The target is the endoribonuclease YbeY from Pseudomonadota.

Target sequence: MPAQALEKQKPHNRKNSVFEVTLRIVDKEEMSILNARFRYKQGPTNVLSFPCELPTGIKLKTLPLGDIVICADIVNQEAQVQQKSTDAHWVHMLVHGILHLLGFDHATTHDAEIMESEEIRILTLMGFPNPYH

Starting antibody Fv, numbered sequentially along each chain: VH: QVQLQQSGAELVKPGASVKISCKASGYTYKADYINWVKQRPGKGLEWIGQIFLVNGDTNYNGKFKGKATLTADKSSSTAYMQFSSLTSEDSAVYFCARSFGLFPGPFHYWGQGTTLTVSS VL: DIQMTQTTSSLSASLGDRVSISCRASQDISNELNWYQQKPDGTVKLLIHYASLLHSGVPSRFSGSGFGTDYSLTITNLEQEDIATYFCQQTYGDSYTFGAGTKLEIK

The predicted pose of the binder on its target:
């Protein structure tokens, strides 16, 4: 589960703080409904991220980031079409979704380069290839 | 653009306390850490510690535990470093530096530095 | 703490030259190594992170390499603006430590 993997990989020198993510795996029909309702786009997509606001002034030991919704059929199809391992593509989509929950975006070339560099670093740490080759 | 603006130079006497500020501007990430770094002439760079802006969690270099205190005000996106019981060894330029990400990583943006002079 | 050693404290080169700056860690740091540039006016900027990843906006004439304990920063086609001190840093251990710096001068 992504929340357990995130806690497992949290640096030891950053004690008392953990991030929490809720992962939902959906089919194409449910993703299409969510994509239309929350993004105003027709059809399914591979991943949607729904950030939650972190409370201010209250110290929490677990910090909820929000929800990641993944359409397994689309992610599996993309891995096959792109000739990527299924595991590598799934992990990339999860990392991408988590970085969006953290506030990374790709609205500008600069923002995109920062986000992609962080994706490459995390995937390499986990033993996966650069997804942008 | 992400910028870090530090408070101005300080001239203080031994035994005093000082508080240096670091205001972050621009887009704010949830995994947003402010690091503090000491630079004495000819001595290179020393990491003092970091603070997580969201909840105020801190991690210190053991050499600076009890010497430096890191705090933050999330509403103003400002981090603070306070020194107590200052000595001449504390005379240095102090940087704040902003790091983003899930794991320890680079200090992406640096403040301009604050010169602290401790003189009798 | 993990010690970071930059054995060359200063380096002199000509415009257009290629230079390399070495950095060695006292233990394997799994590519968690960053390079920073400090200009003479004191400003500090990130150049390279994770041993070889170029930070956004940094000219491609900067590159990083290495793994394990041995890393290097390479600058090609040196320009006047490259006059600076270069620091490596590890973020693998519990305390983040820097090399002592390598000052680059252009004749």
């Amino acid at each position: 589960m992504p929340a357990q993997a995130l806690e497992k990989q949290k640096p030891h020198n950053r004690k008392n703080s953990v991030f929490e993510v809720t992962l939902r795996i959906v089919d194409k029909e449910e993703m299409s409904i969510l994509n239309a309702r929350f993004r105003y786009k027709q059809g399914p997509t591979n991943v949607l991220s729904f950030p939650c606001e972190l409370p201010t002034g209250i110290k929490l030991k677990t910090l909820p980031l929000g929800d990641i919704v993944i359409c397994a059929d689309i992610v599996n199809q993309e891995a096959q079409v792109q000739q990527k391992s299924t595991d590598a593509h799934w992990v990339h989509m999860l990392v991408h979704g988590i970085l969006h929950l953290l506030g990374f975006d790709h609205a500008t070339t600069h923002d995109a380069e920062i986000m992609e560099s962080e994706e490459i670093r995390i995937l390499t740490l986990m033993g996966f290839p650069n997804p942008y080759h | 653009q992400v910028q870090l603006q530090q408070s101005g130079a300080e001239l203080v006497k031994p035994g005093a306390s000082v508080k240096i500020s670091c205001k972050a501007s621009g887009y704010t990430y949830k995994a947003d850490y402010i690091n503090w770094v000491k630079q004495r002439p000819g001595k290179g760079l020393e990491w003092i510690g970091q603070i997580f802006l969201v909840n105020g969690d801190t991690n210190y270099n053991g050499k600076f535990k009890g010497k430096a205190t890191l705090t933050a005000d999330k509403s103003s996106s400002t981090a603070y470093m306070q020194f107590s019981s200052l000595t001449s060894e504390d005379s240095a330029v102090y940087f704040c530096a902003r790091s983003f990400g899930l794991f320890p990583g680079p200090f992406h943006y640096w403040g301009q530095g604050t010169t602290l002079t401790v003189s009798s | 703490d993990i010690q970071m050693t930059q054995t060359t404290s200063s380096l002199s080169a000509s415009l257009g030259d290629r230079v390399s700056i070495s950095c060695r860690a006292s233990q394997d740091i799994s590519n968690e190594l960053n390079w920073y540039q400090q200009k003479p006016d004191g400003t500090v900027k990130l150049l390279i992170h994770y041993a070889s990843l170029l930070h956004s906006g940094v000219p491609s004439r900067f590159s990083g390499s290495g793994f394990g304990t041995d890393y290097s920063l390479t600058i090609t086609n040196l320009e006047q603006e490259d006059i600076a001190t270069y620091f490596c840093q590890q973020t693998y251990g519990d305390s983040y430590t820097f090399g002592a710096g390598t000052k680059l001068e252009i004749k």

All structures and binding effects described here come from computation, and none has been measured.

## Variant 1

In the starting design, which is the initial reference, heavy L102 in CDR-H3 rests against target L6, I98 and L102. What is the expected binding outcome of heavy L102->P?

Prediction: Greatly diminished binding. No reliable bound structure emerges. Proline has less reach than leucine and restricts the backbone, so it probably cannot fill this hydrophobic patch. The reference stays.

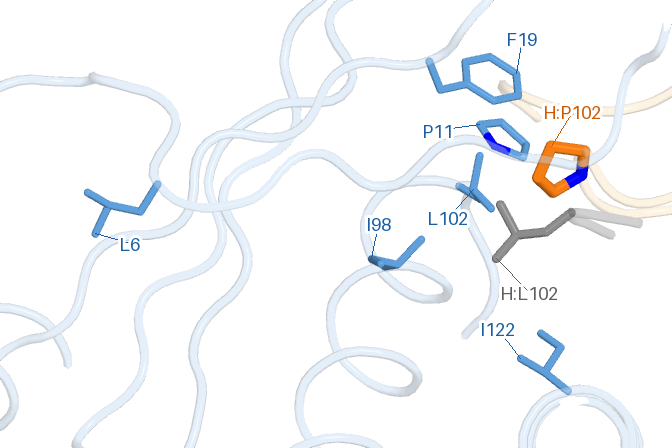
Heavy L102->P near target L6, I98 and L102, with the old side chain in gray, the new one in orange and target residues in blue. The close-ups each come from a single predicted structure, whose polar contacts are dashed; some don't hold up in repeat predictions, and the text doesn't count them.

## Variant 2

Heavy F52 in CDR-H2 lies against target F19 and L63. Assume heavy F52->L is introduced. Is binding predicted to drop?

Prediction: No, it is predicted to stay about level. Leucine keeps target F19 but loses L63, and heavy P104 leaves target P11. Hydrogen bonds appear from heavy D57 to the target S17 backbone and from light H49 to target S117. A smaller hydrophobic side chain seems sufficient, but the substitution is not kept.

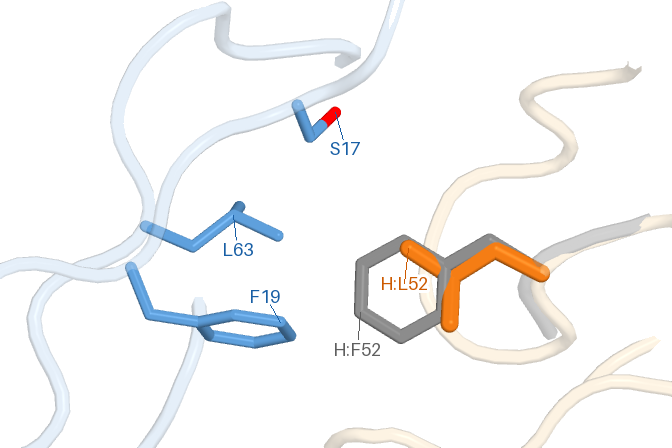
Heavy F52->L beside target S17, F19 and L63.

## Variant 3

Heavy Y27 in CDR-H1 makes no lasting contact with the target. Is binding increased, decreased or unchanged by heavy Y27->N?

Prediction: Essentially unchanged. The asparagine also finds no steady partner, which likely explains the tolerance. Heavy Y33 gains a hydrogen bond to target R14, while heavy K30 loses one to the target L65 backbone. The reference stays.

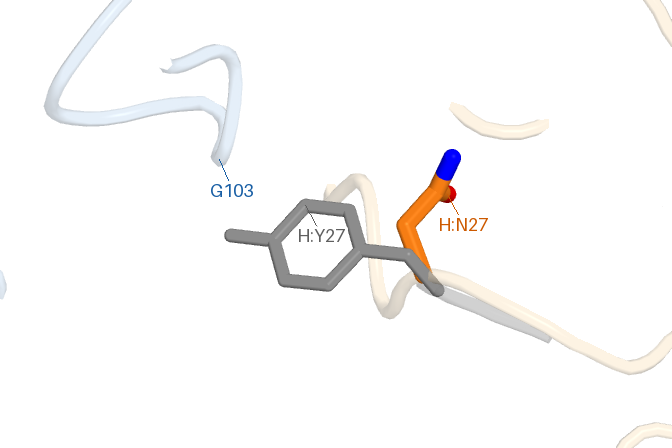
Heavy Y27->N near target G103.

## Variant 4

Heavy Y29 in CDR-H1 covers target G103 and F104, and heavy Q50 in CDR-H2 hydrogen-bonds to target R14. With heavy Y29->M and Q50->D, does the variant still hold onto the target as well as before?

Prediction: No, it is expected to hold on less well. Heavy M29 retains only target F104, while heavy D50 forms a salt bridge with target R14. The heavy L102 backbone gains a hydrogen bond to target E118, but heavy A31 leaves target F19, and heavy P104 loses target P11 and its backbone bond to target R121. These losses may outweigh the new charge pair, though neither substitution can be blamed alone. Both are dropped.

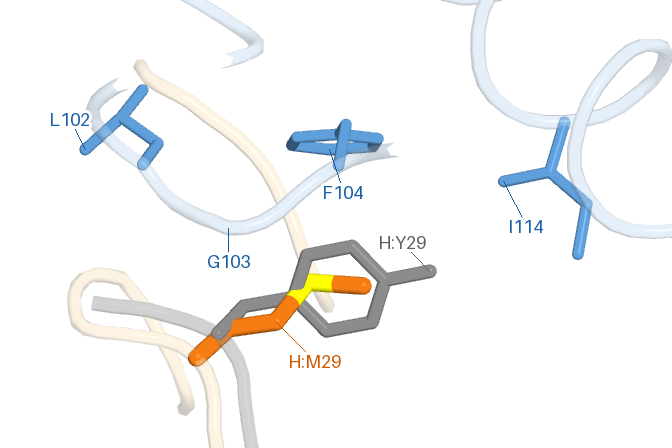
Heavy Y29->M near target G103, F104 and I114.

## Variant 5

Heavy A31 in CDR-H1 nestles against target F19 and L102. Heavy D57 in CDR-H2 hydrogen-bonds to target S17 and forms a salt bridge with target K59. What do heavy A31->Y and D57->Y do to the strength of the complex?

Prediction: They weaken it greatly in the model, which finds no convincing way to dock the variant. Tyrosine may be too bulky for the alanine's space, and replacing the aspartate removes a charge pair. Either could be responsible, and neither is kept.

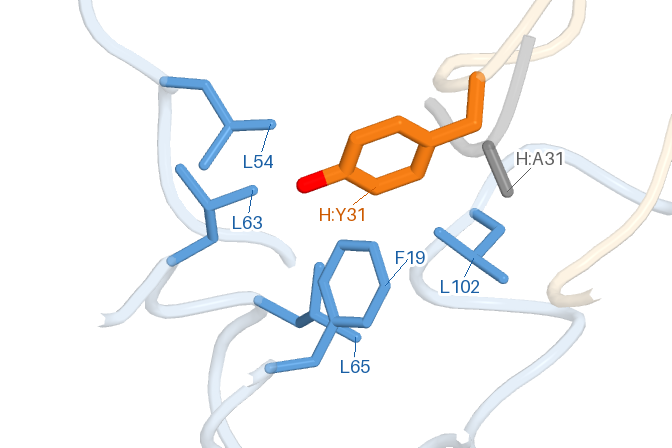
Heavy A31->Y among target F19, L54, L63, L65 and L102.

## Variant 6

Light L53 in CDR-L2 leans on target I120 and R121, both in a helix. If light L53->Q is introduced, does binding go down?

Prediction: Yes, it is expected to drop sharply, with no dependable bound arrangement. A polar amide is probably a poor match for the isoleucine and the hydrocarbon stem of the arginine. The leucine stays.

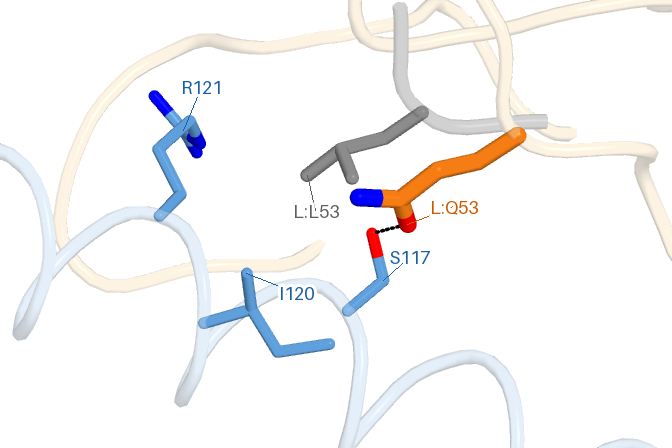
Light L53->Q beside target S117, I120 and R121.

## Variant 7

Heavy G105 in CDR-H3 only grazes target R121, and light Y96 in CDR-L3 brushes target R14. What is the expected binding outcome of heavy G105->K with light Y96->Q?

Prediction: Greatly diminished binding, and the model cannot place the antibody with confidence. Lysine brings bulk and positive charge near an arginine, where the loop may need glycine's flexibility. Losing the tyrosine ring could also undermine the neighboring loops. Their effects cannot be separated, and both are dropped.

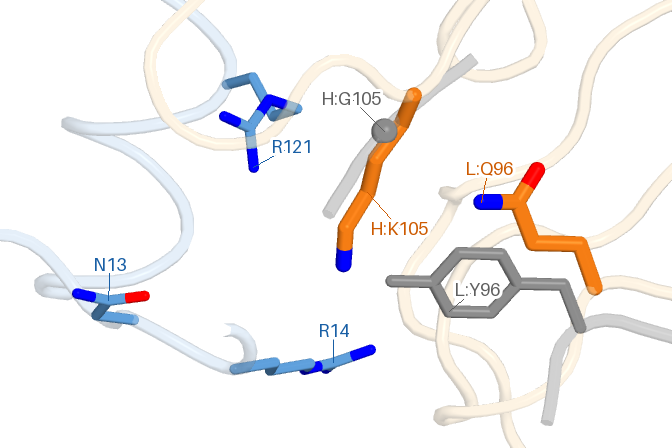
Heavy G105->K and light Y96->Q near target N13, R14 and R121.

## Variant 8

Heavy Y29 lies over target G103 and F104, while light Y50 in CDR-L2 spans target R121, T124 and L125. Assume heavy Y29->R and light Y50->S are introduced. Is binding predicted to drop?

Prediction: Yes, it is predicted to drop steeply, leaving no trustworthy complex. Serine is too small to cover the helix as tyrosine does, and arginine may suit target F104 poorly. Both variants that replace heavy Y29 fare worse, but each carries a second substitution, so the case for this ring is indirect. The reference stays.

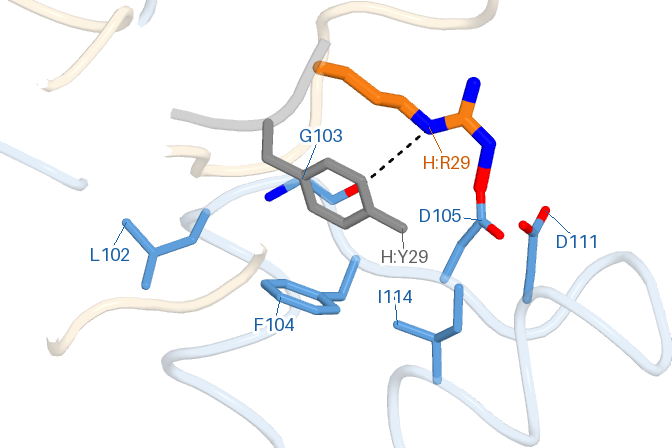
Heavy Y29->R near target G103, F104, D105 and D111.

## Variant 9

Neither heavy L53 in CDR-H2 nor heavy P106 in CDR-H3 touches the target consistently. Is binding increased, decreased or unchanged by heavy L53->P with P106->G?

Prediction: Strongly decreased in the model, with no well-defined binding position. Direct contacts do not explain this. Adding a proline to one loop and removing one from another may disturb the shapes that present other side chains to the target. Neither substitution is kept.

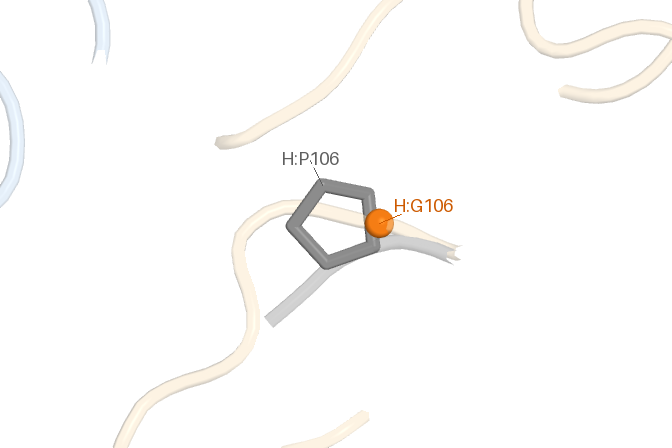
Heavy P106->G overlaid on the reference pose, with no target residue close enough to draw.

## Variant 10

Heavy Y33 in CDR-H1 makes only glancing contact with target R14. Does the heavy Y33->I variant still hold onto the target as well as before?

Prediction: No, it is expected to hold on less well. The isoleucine merely skims target N13, and heavy P104 loses target P11. That loss also occurs without penalty in variant 2, so the contacts explain little. The tyrosine may help position the arginine or support CDR-H3, and it stays.

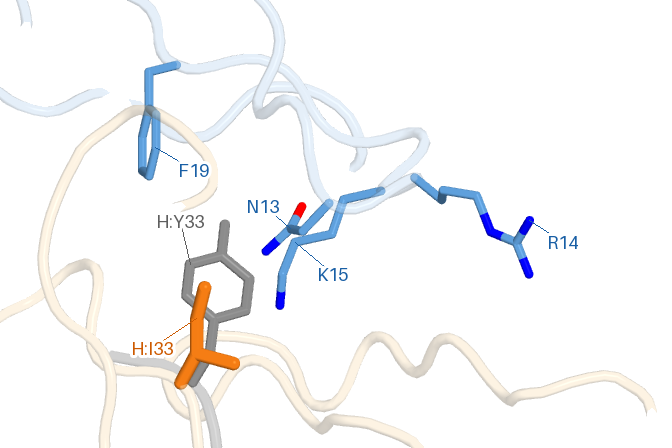
Heavy Y33->I near target N13, R14, K15 and F19.

## Variant 11

Heavy L102 sits against the nonpolar side chains of target L6, I98 and L102. What does heavy L102->S do to the strength of the complex?

Prediction: It weakens the modelled complex greatly, and no credible bound structure remains. Serine lacks proline's backbone restriction yet also fares badly, which points to lost hydrophobic bulk as the shared cause. The reference stays.

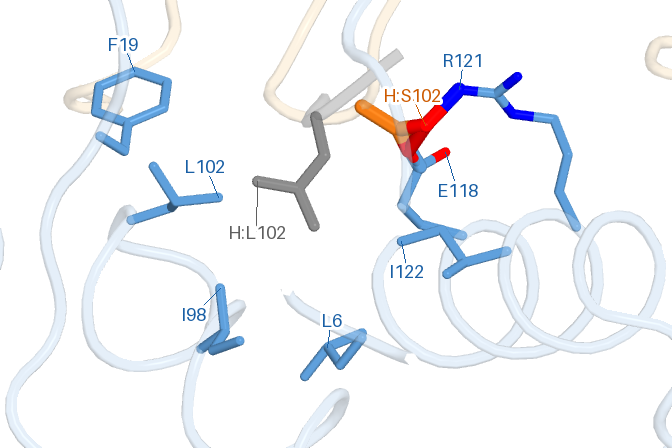
Heavy L102->S among target L6, F19, I98, L102 and I122.

## Variant 12

In CDR-H2, heavy F52 touches target F19 and L63, and heavy V54 touches target L54. If heavy F52->L and V54->A are introduced, does binding go down?

Prediction: No, it is expected to hold roughly steady. Heavy L52 keeps target F19, while heavy A54 only just reaches target L54 and P55. Heavy N55 now meets target L63, and the heavy F103 backbone hydrogen-bonds to target R14. These adjustments may offset the smaller side chains. The pair is not carried forward.

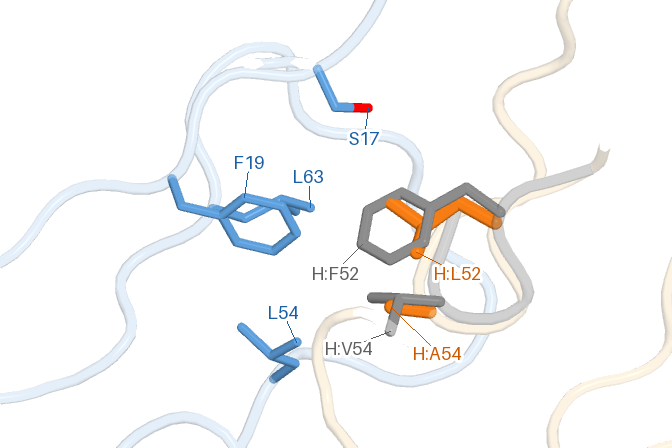
Heavy F52->L and V54->A beside target F19, L54 and L63.

## Variant 13

Heavy Y27 in CDR-H1 and heavy S99 in CDR-H3 both lack a steady partner on the target. What is the expected binding outcome of heavy Y27->N with S99->E?

Prediction: Probably improved binding. Heavy E99 lies along target R14 and forms a salt bridge with it, while heavy N27 lightly touches target D105 and D111. Light H55 gains contact with target I114, and heavy A31 loses target L102.

Because heavy Y27->N alone changes little, the glutamate is the likelier source of the gain, although it is never tried alone. Unlike the aspartate in variant 4, it adds a partner for target R14 without replacing an existing one. Both substitutions are carried into the new reference.

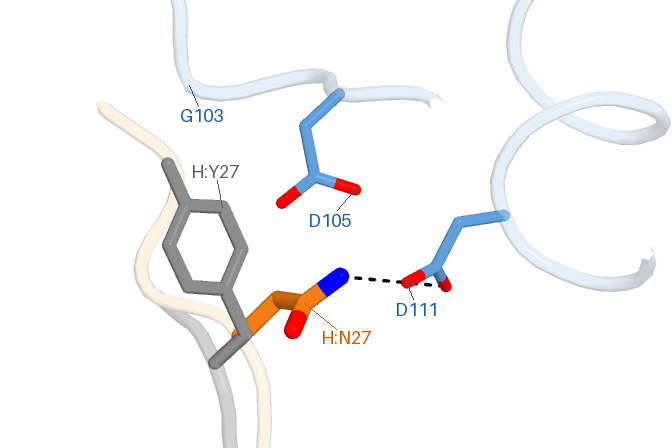
Heavy Y27->N near target G103, D105 and D111.

## Variant 14

In the reference, now carrying heavy N27 and E99, light E32 in CDR-L1 scarcely reaches target L125. Assume light E32->F is introduced. Is binding predicted to drop?

Prediction: No, it is predicted to rise. The phenylalanine settles against target L125, which plausibly suits a nonpolar ring better than a carboxylate. Hydrogen bonds also form from the heavy G105 backbone to target R121 and from light H49 to target S117. This variant becomes the reference.

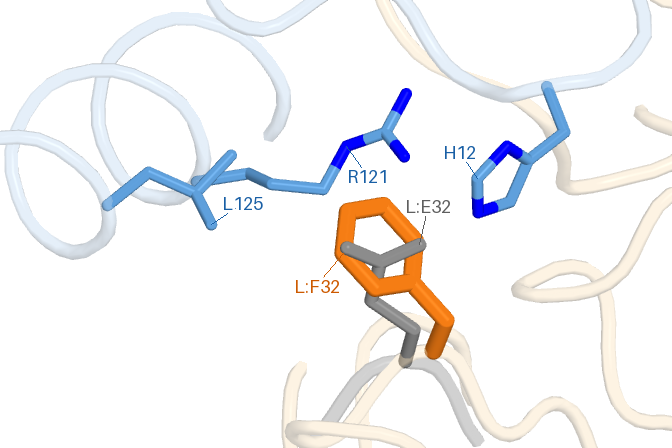
Light E32->F near target H12, R121 and L125.

## What the target asks of a binder

The best design combines heavy Y27->N, heavy S99->E and light E32->F. It is predicted to bind far better than the start, with a confidently modelled interface.

Final sequence: VH: QVQLQQSGAELVKPGASVKISCKASGNTYKADYINWVKQRPGKGLEWIGQIFLVNGDTNYNGKFKGKATLTADKSSSTAYMQFSSLTSEDSAVYFCAREFGLFPGPFHYWGQGTTLTVSS VL: DIQMTQTTSSLSASLGDRVSISCRASQDISNFLNWYQQKPDGTVKLLIHYASLLHSGVPSRFSGSGFGTDYSLTITNLEQEDIATYFCQQTYGDSYTFGAGTKLEIK

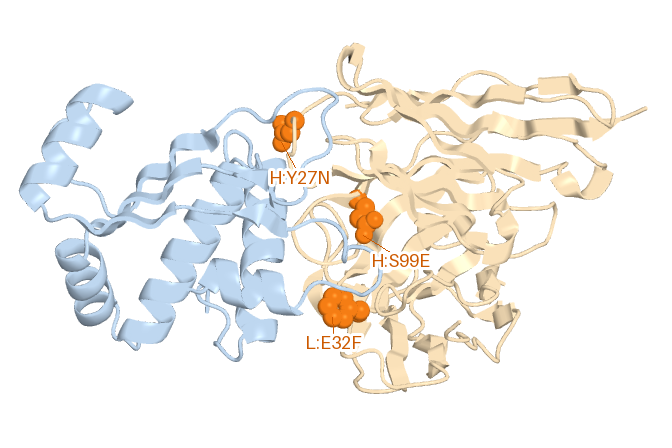
The whole final complex, with the target in pale blue, the binder in pale orange and side chains that differ from the start as orange spheres.

The predictions favor a substantial hydrophobic side chain at heavy 102, which in the final model meets target F19 and L102, and another at light 53, against target I120 and R121. They also favor aromatic cover for target L125, supplied by light F32 alongside light Y50 and heavy F103. On less direct evidence, they support a ring at heavy 29 over target G103 and F104, and a small residue at heavy 31.

Around target R14, the favored arrangement is a glutamate at heavy 99 with tyrosine kept at heavy 33. The model also pairs heavy D57 with target K59, and the backbone of heavy F103, P104 and G105 with target R121. Heavy K30 hydrogen-bonds to the target backbone, and heavy Y109 and light S56 to target H110, though these side chains are never varied.

Heavy 27, 52 and 54 appear to tolerate the smaller residues tried. The predictions argue against proline or serine at heavy 102, glutamine at light 53 and isoleucine at heavy 33. They also counsel caution when adding or removing loop prolines and glycines, even where these hardly meet the target.